# Side-chain requirements of a nanobody designed against a Streptomyces oxidase-family protein

The surface covered by the nanobody comprised one face of a helix, the loops on either side of it and the start of a strand. It combined exposed nonpolar side chains with several charged ones, and belonged to a pyridoxamine 5'-phosphate oxidase family protein from Streptomyces.

Target sequence: MSRATAELPASTRAFLTRPYPATFTTLRRDGTPHVTPVRFTFDASTGLARVTTRAKARKARNVAAGGPADRVALCQADGFRWVTIEGRATVTDDPARLAEAVRRYIVRYRAAPPASLDLVVVEIAVDHVLSLNL

Starting nanobody: QVQLVESGGGLVQPGGSLRLSCAASGFTGGVVLQTWVRQAPGKGPEWIATIFKKGKIFYADSTKGRFTISRDNAKNTLYLQMTSLKPEDTALYYCARYVTDPDPGGVKIYRGPGTQVTVSS

Predicted complex (target, then binder):
């Protein structure tokens, strides 16, 4: 359990359960940002956020190529209300972890992730949370 | 060779019922999950239902209460029982299977060619 996520206010936790997309920021090898909209899930009890994507997607390749200091961010906004979560990410195609990611995605968004021949999970160990107007 | 083949589609009147089947053959990896998806003309794919290896089931809101996913592991077949069919349910219905891949590892996703369901008076 991440210490940062174990102490989140109830309003922040509730906001993160709403089925809104977020922007996902990863860094390319040259340090420049890559930003795209994604759907994600967040588990406050483990401090783990999850993004499903294709293995060949830029966001997945950025995480797979990143060094130990690399960080990623997700920002979910609804007008003037927003939460940004930050942490270190890894990419996995482990069947059990993929099944868990798909299950959580379905609960949050009431849809399955798009089917893909090379679906992977970006797992983010959340260690920093920023928010406003929640 | 691995294969998924859907059947049971056809023309049906509003309020009717159909049972779709998805027969799987040739798979050597373990099943992670199985799912039904539909695609109406001119629209993107719409997820319908998923059943996980251990039996947990989820349904889309649009068809919840009218459609039931089930399986028969002995026959290696996935089912979708559809009732109270509406014209909006007209679509190509196909199954997908997520399967473990021991070499090189990970999960592969297979889908069938689909079976057409047409609901019209």
């Amino acid at each position: 359990m991440s210490r940062a996520t174990a102490e989140l206010p109830a309003s922040t936790r509730a906001f993160l359960t709403r089925p809104y997309p977020a922007t996902f920021t990863t860094l390319r090898r040259d340090g420049t940002p890559h930003v795209t909209p994604v759907r994600f899930t967040f588990d406050a009890s483990t401090g783990l956020a999850r993004v499903t994507t294709r293995a060949k997607a830029r966001k997945a390749r950025n995480v797979a190529a990143g060094g130990p200091a690399d960080r990623v961010a997700l920002c979910q906004a609804d007008g003037f209300r927003w939460v940004t979560i930050e942490g270190r990410a890894t990419v996995t195609d482990d069947p059990a972890r993929l099944a868990e990611a798909v299950r959580r995605y379905i609960v949050r968004y009431r849809a399955a992730p798009p089917a893909s021949l090379d679906l992977v999970v970006v797992e983010i160990a959340v260690d920093h949370v920023l928010s406003l107007n929640l | 060779q691995v294969q998924l083949v859907e059947s049971g589609g056809g023309l049906v009147q509003p309020g009717g019922s159909l049972r779709l089947s998805c027969a799987a053959s040739g798979f050597t990896g373990g099943v992670v999950l199985q799912t039904w998806v539909r695609q109406a003309p001119g629209k993107g794919p719409e997820w319908i239902a998923t059943i996980f290896k251990k039996g947990k089931i989820f349904y889309a809101d649009s068809t919840k209460g009218r459609f039931t996913i089930s399986r028969d592991n002995a026959k290696n077949t996935l089912y979708l029982q559809m009732t109270s069919l509406k014209p909006e349910d007209t679509a190509l219905y196909y199954c997908a299977r997520y399967v473990t891949d021991p070499d090189p590892g990970g999960v592969k996703i297979y889908r069938g060619p689909g079976t057409q369901v047409t609901v019209s008076s």

Residues were numbered sequentially along each chain, without an antibody numbering scheme. All structures and changes in binding were computed, and none was checked by experiment.

## 1. Phenylalanine 52 to leucine and glycine 106 to threonine

In the starting binder, Phe52 of CDR2 lay against target Ala99, Val102, Arg103 and Ile106, while Gly106 of CDR3 grazed target Asp93 and Pro95. With both replaced, the variant was predicted to bind worse. No reliable pose emerged, and the cost could not be assigned to either edit.

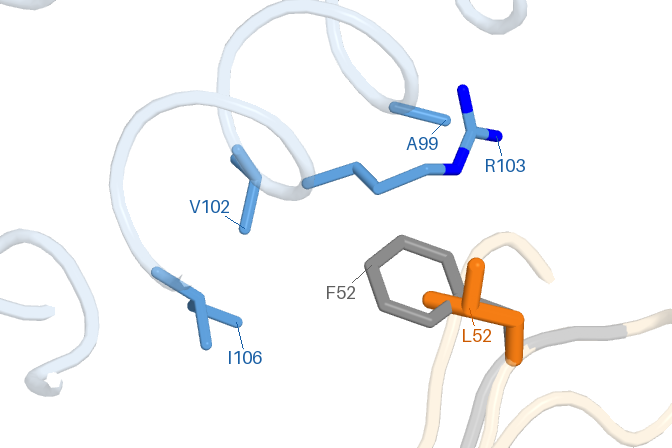
Phenylalanine 52 to leucine, laid onto the earlier pose, with the old side chain gray, the new one orange and target Ala99, Val102, Arg103 and Ile106 blue. These views use one predicted model apiece and draw its polar contacts as dashes; the text follows the consensus of the predictions, so the two can differ.

## 2. Valine 107 to threonine

Binder Val107, in CDR3, rested on target Pro95 and Leu98. Threonine left predicted binding about the same and was not kept. It retained the Leu98 contact and exchanged Pro95 for hydrogen bonds to the backbone of target Asp93, a gain and a loss that may have balanced in this design.

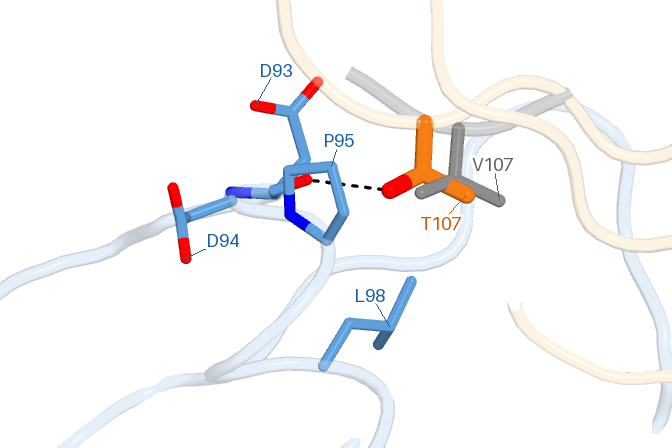
Valine 107 to threonine, with target Asp93, Asp94, Pro95 and Leu98.

## 3. Glycine 106 to histidine

Histidine replaced binder Gly106, which had only brushed target Asp93 and Pro95. Predicted binding was worse than for the starting design. The complex could not be modelled with confidence, so crowding by the ring remained only a possible cause.

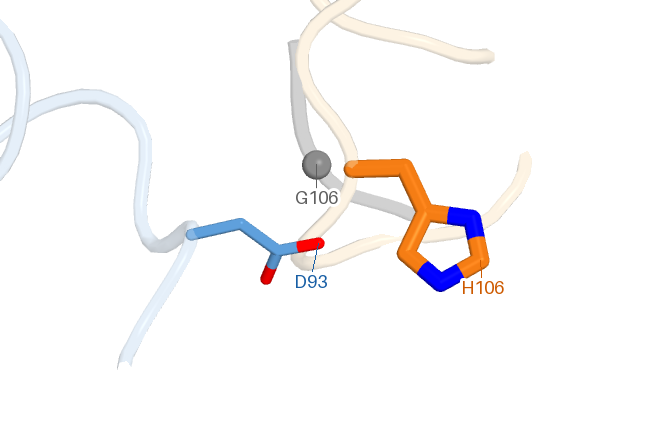
Glycine 106 to histidine, beside target Asp93.

## 4. Tyrosine 98 to isoleucine

Binder Tyr98, in CDR3, made marginal contact with target Leu98, Pro113, Ala115 and Leu119. The isoleucine variant was predicted to bind worse and had no dependable pose. Such light contacts hardly explained the loss, although the aromatic ring may have supported the shape of CDR3.

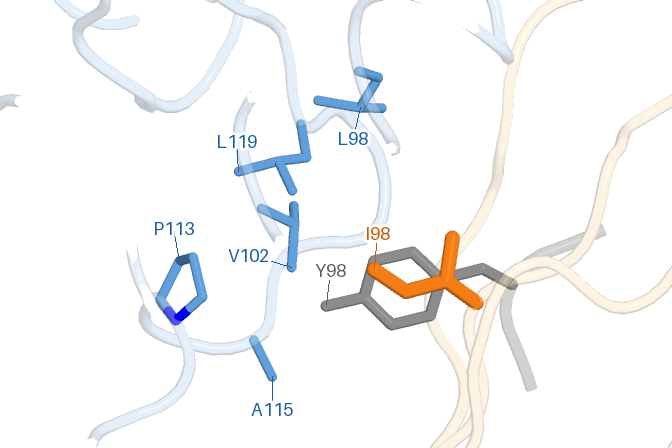
Tyrosine 98 to isoleucine, with target Leu98, Val102, Pro113, Ala115 and Leu119.

## 5. Glycine 106 to tyrosine

Binder Gly106, at the fringe of target Asp93 and Pro95, was next changed to tyrosine. The prediction was for worse binding, and the starting design remained the running best. The variant's placement was uncertain, but as with histidine, the ring may have needed more room than the site offered.

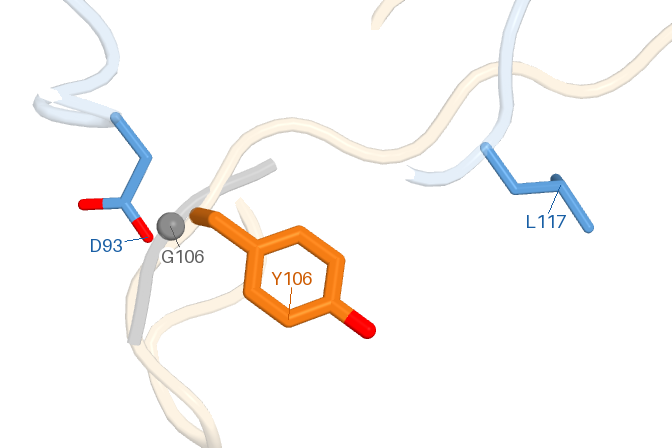
Glycine 106 to tyrosine, with target Asp93 and Leu117.

## 6. Leucine 33 to phenylalanine and lysine 54 to aspartate

Binder Leu33, in CDR1, touched target Val102, whereas Lys54, in CDR2, had no stable partner on the target. This variant was predicted to bind far better and became the running best, carrying both edits forward.

Phe33 still met Val102, and neighbouring binder Val32 gained contact with target Pro95. The larger ring may have filled the space against the helix more completely, while aspartate may have suited the positive charge of target Arg103 better than lysine had. Neither edit was tested alone, so neither could take the credit.

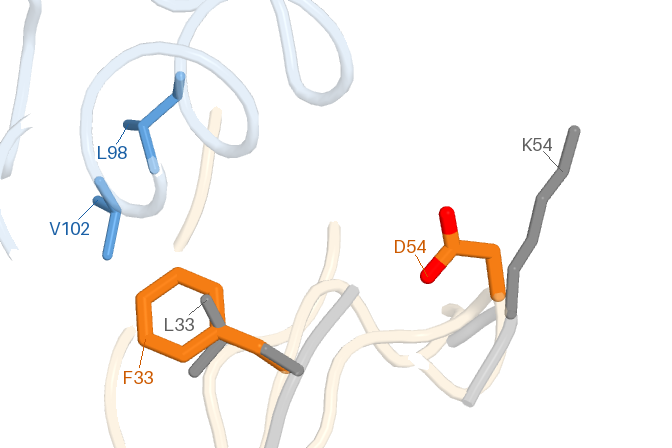
Leucine 33 to phenylalanine and lysine 54 to aspartate, with target Leu98 and Val102.

## 7. Isoleucine 57 to lysine and valine 107 to threonine

Binder Ile57, in CDR2, made no lasting target contact, and binder Val107 sat against target Pro95 and Leu98. Together the edits were predicted to worsen binding. Lys57 found no steady partner, and Thr107 kept only Leu98. Uncompensated loss of packing on Pro95 was a plausible cause, though the paired edits left this open.

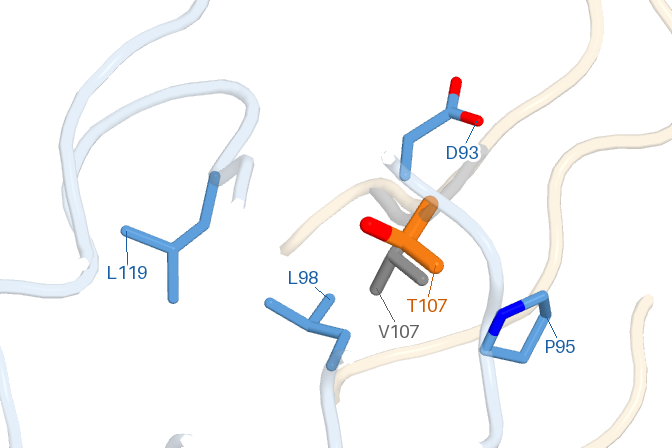
Valine 107 to threonine, with target Asp93, Pro95, Leu98 and Leu119.

## 8. Isoleucine 57 to lysine and isoleucine 109 to threonine

The same edit at the unengaged Ile57 was combined with one at binder Ile109, a CDR3 residue lying on target Ala115 and Leu117. Predicted binding was essentially unchanged, and neither edit was retained.

Lys57 again lacked a partner, while Thr109 touched target Ala115 and Ser116 and hydrogen-bonded to the latter's backbone. Elsewhere, the backbone of binder Tyr59 gained a hydrogen bond to target Arg110, and binder Phe58 lost contact with target Val107. These changes may have offset one another.

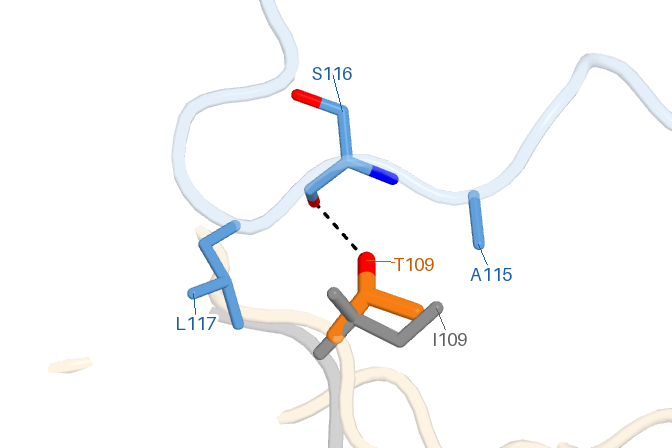
Isoleucine 109 to threonine, with target Ala115, Ser116 and Leu117.

## 9. Valine 107 to threonine

Threonine alone now replaced binder Val107, which contacted target Pro95 and Leu98 in the running best. The variant was predicted to bind far worse and could not be placed reliably. Threonine resembles valine in shape but swaps a methyl for a hydroxyl, which may have suited this nonpolar patch poorly. Because the same edit was neutral in variant 2, its cost apparently depended on the rest of the binder.

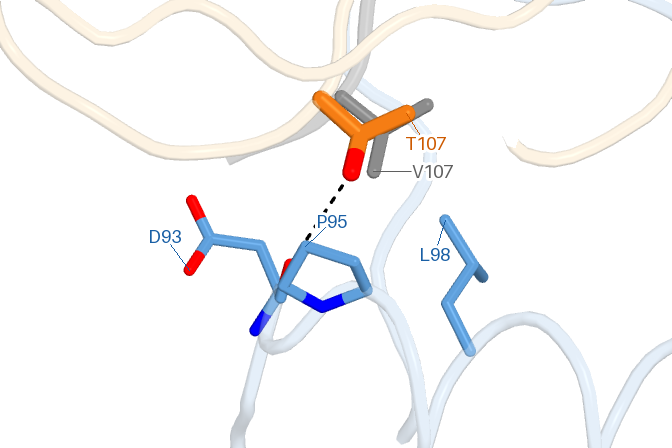
Valine 107 to threonine, with target Asp93, Pro95 and Leu98.

## 10. Valine 107 to leucine

This edit lengthened the binder side chain resting on target Pro95 and Leu98 while keeping it nonpolar. Far worse binding was predicted. Leu107 contacted target Leu98 and Leu119 and formed a backbone hydrogen bond with the latter, but both it and binder Val32 lost Pro95. The longer side chain may have shifted the fit, suggesting that shape mattered as well as hydrophobicity.

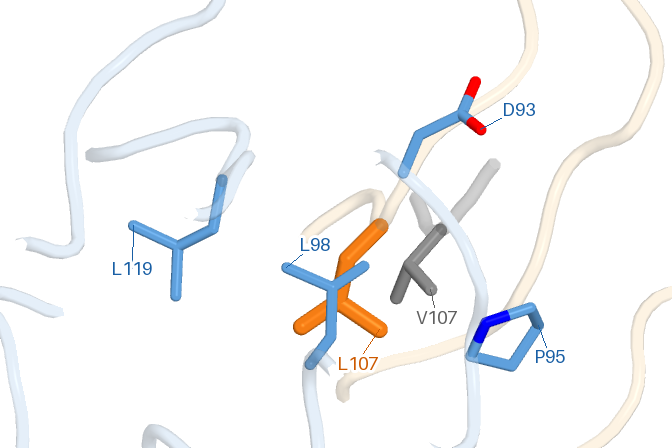
Valine 107 to leucine, with target Asp93, Pro95, Leu98 and Leu119.

## 11. Valine 32 to tyrosine and isoleucine 109 to leucine

Binder Val32 lay against target Pro95, and binder Ile109 against target Ala115 and Leu117. With both changed, the nanobody was predicted to bind far worse. No trustworthy pose was available to distinguish the effect of added bulk at 32 from that of altered branching at 109.

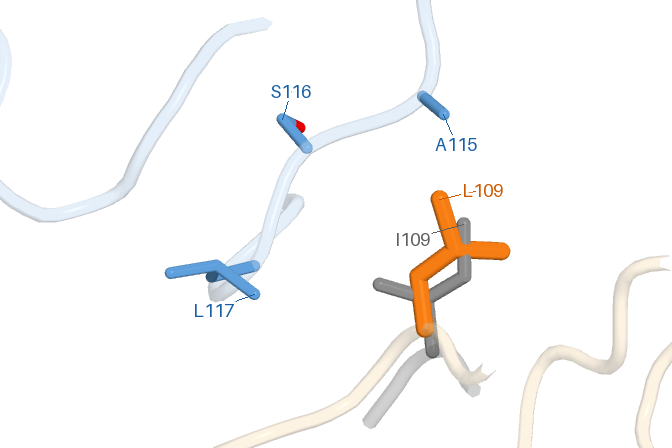
Isoleucine 109 to leucine, laid onto the earlier pose, with target Ala115, Ser116 and Leu117.

## 12. Lysine 56 to glutamate

Binder Lys56, in CDR2, only just reached target Arg103. Reversing its charge gave far better predicted binding and a new running best. Glu56 formed a salt bridge with Arg103, so the gain probably came from replacing two neighbouring positive charges with an attracting pair.

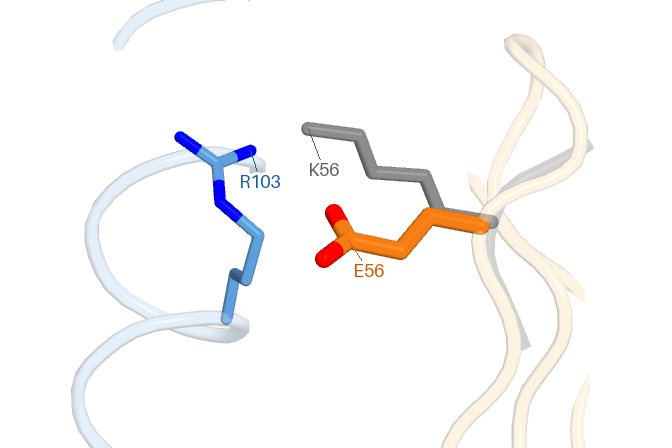
Lysine 56 to glutamate, beside target Arg103.

## 13. Glycine 106 to isoleucine

In the new running best, binder Gly106 still skimmed target Asp93 and Pro95. The isoleucine variant was predicted to bind far worse. The new residue made only glancing contact with target Asp93 and Asp118, so its branched bulk may have strained the loop while adding little packing.

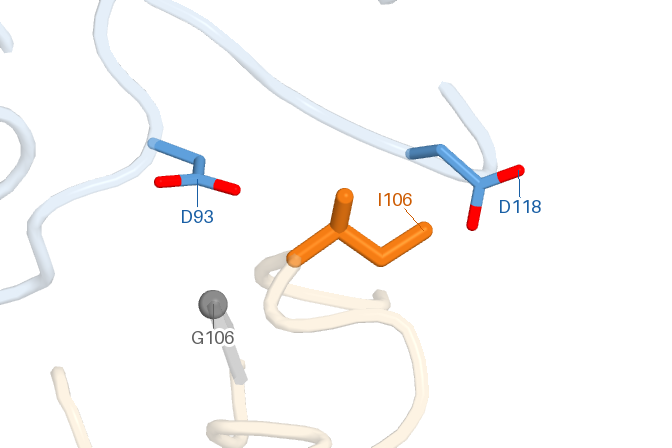
Glycine 106 to isoleucine, with target Asp93 and Asp118.

## 14. Glycine 106 to alanine

Alanine added a single methyl group where binder Gly106 had lightly touched target Asp93 and Pro95. This variant was predicted to bind better, and the edit was carried forward.

Ala106 packed against target Asp118, and its backbone and that of binder Gly105 hydrogen-bonded to target Asp93. Binder Tyr98 gained contact with target Leu119, while binder Val107 gave up Pro95 and formed a backbone hydrogen bond with Leu119. A methyl may have been small enough to fit while settling the flexible loop, with the new contacts outweighing the lost one.

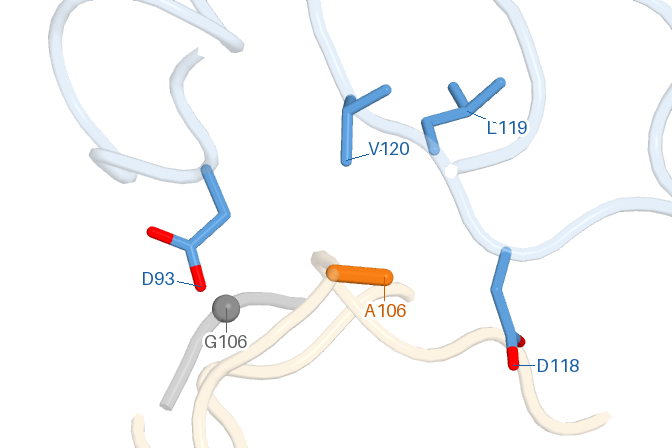
Glycine 106 to alanine, with the old binder laid onto the new pose beside target Asp93, Asp118, Leu119 and Val120.

## 15. Phenylalanine 52 to valine

Binder Phe52 spanned Ala99, Val102, Arg103 and Ile106 on the target helix. With valine there, predicted binding was far worse, and the pose was unresolved. A short side chain probably could not cover the same surface, a reading also consistent with the leucine in variant 1.

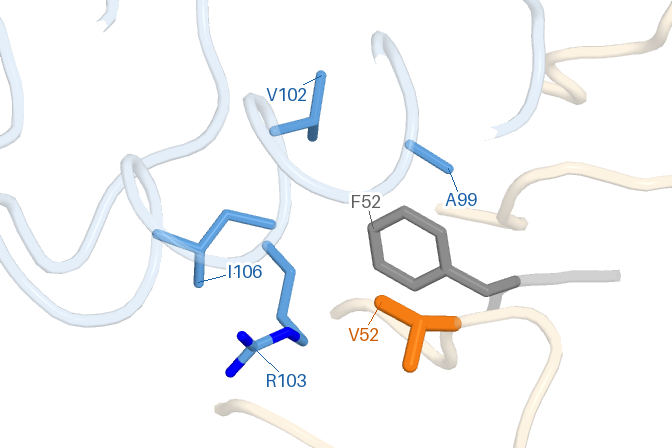
Phenylalanine 52 to valine, with target Ala99, Val102, Arg103 and Ile106.

## The final design and the preferences of the target

Variant 14 was the best overall and was predicted to bind far better than the start. It differed by Phe33, Asp54, Glu56 and Ala106, and its interface was modelled with confidence.

Final nanobody: QVQLVESGGGLVQPGGSLRLSCAASGFTGGVVFQTWVRQAPGKGPEWIATIFKDGEIFYADSTKGRFTISRDNAKNTLYLQMTSLKPEDTALYYCARYVTDPDPGAVKIYRGPGTQVTVSS

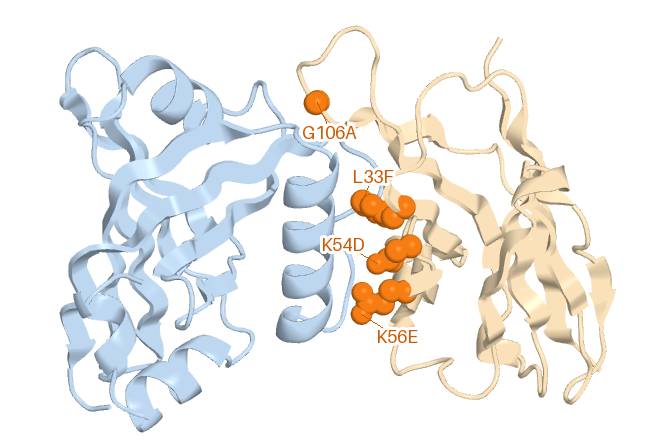
The final complex, with the target pale blue, the binder pale orange and side chains that differ from the start as orange spheres.

The predictions favored a largely aromatic cover for the target helix. Binder Phe52 lay at its centre, flanked by Phe33, Trp47 and Phe58, with smaller contacts from Val32, Thr50 and Thr100. They also favored acidic residues facing the target's arginines: binder Asp54 and Glu56 paired with Arg103, and binder Asp61 with Arg110, although only Glu56 was tested in isolation.

In CDR3, the preferred residues were tyrosine at 98, a small alanine at 106 and a compact, nonpolar valine at 107, in a loop whose backbone hydrogen-bonded to target Asp93, Asp118 and Leu119. Binder Ile109 covered the target loop from Ala115 to Asp118, though threonine appeared tolerable there. The predictions argued against a small side chain at binder position 52, a positive charge facing target Arg103, isoleucine at binder position 98, bulk at 106, and a longer or more polar residue at 107.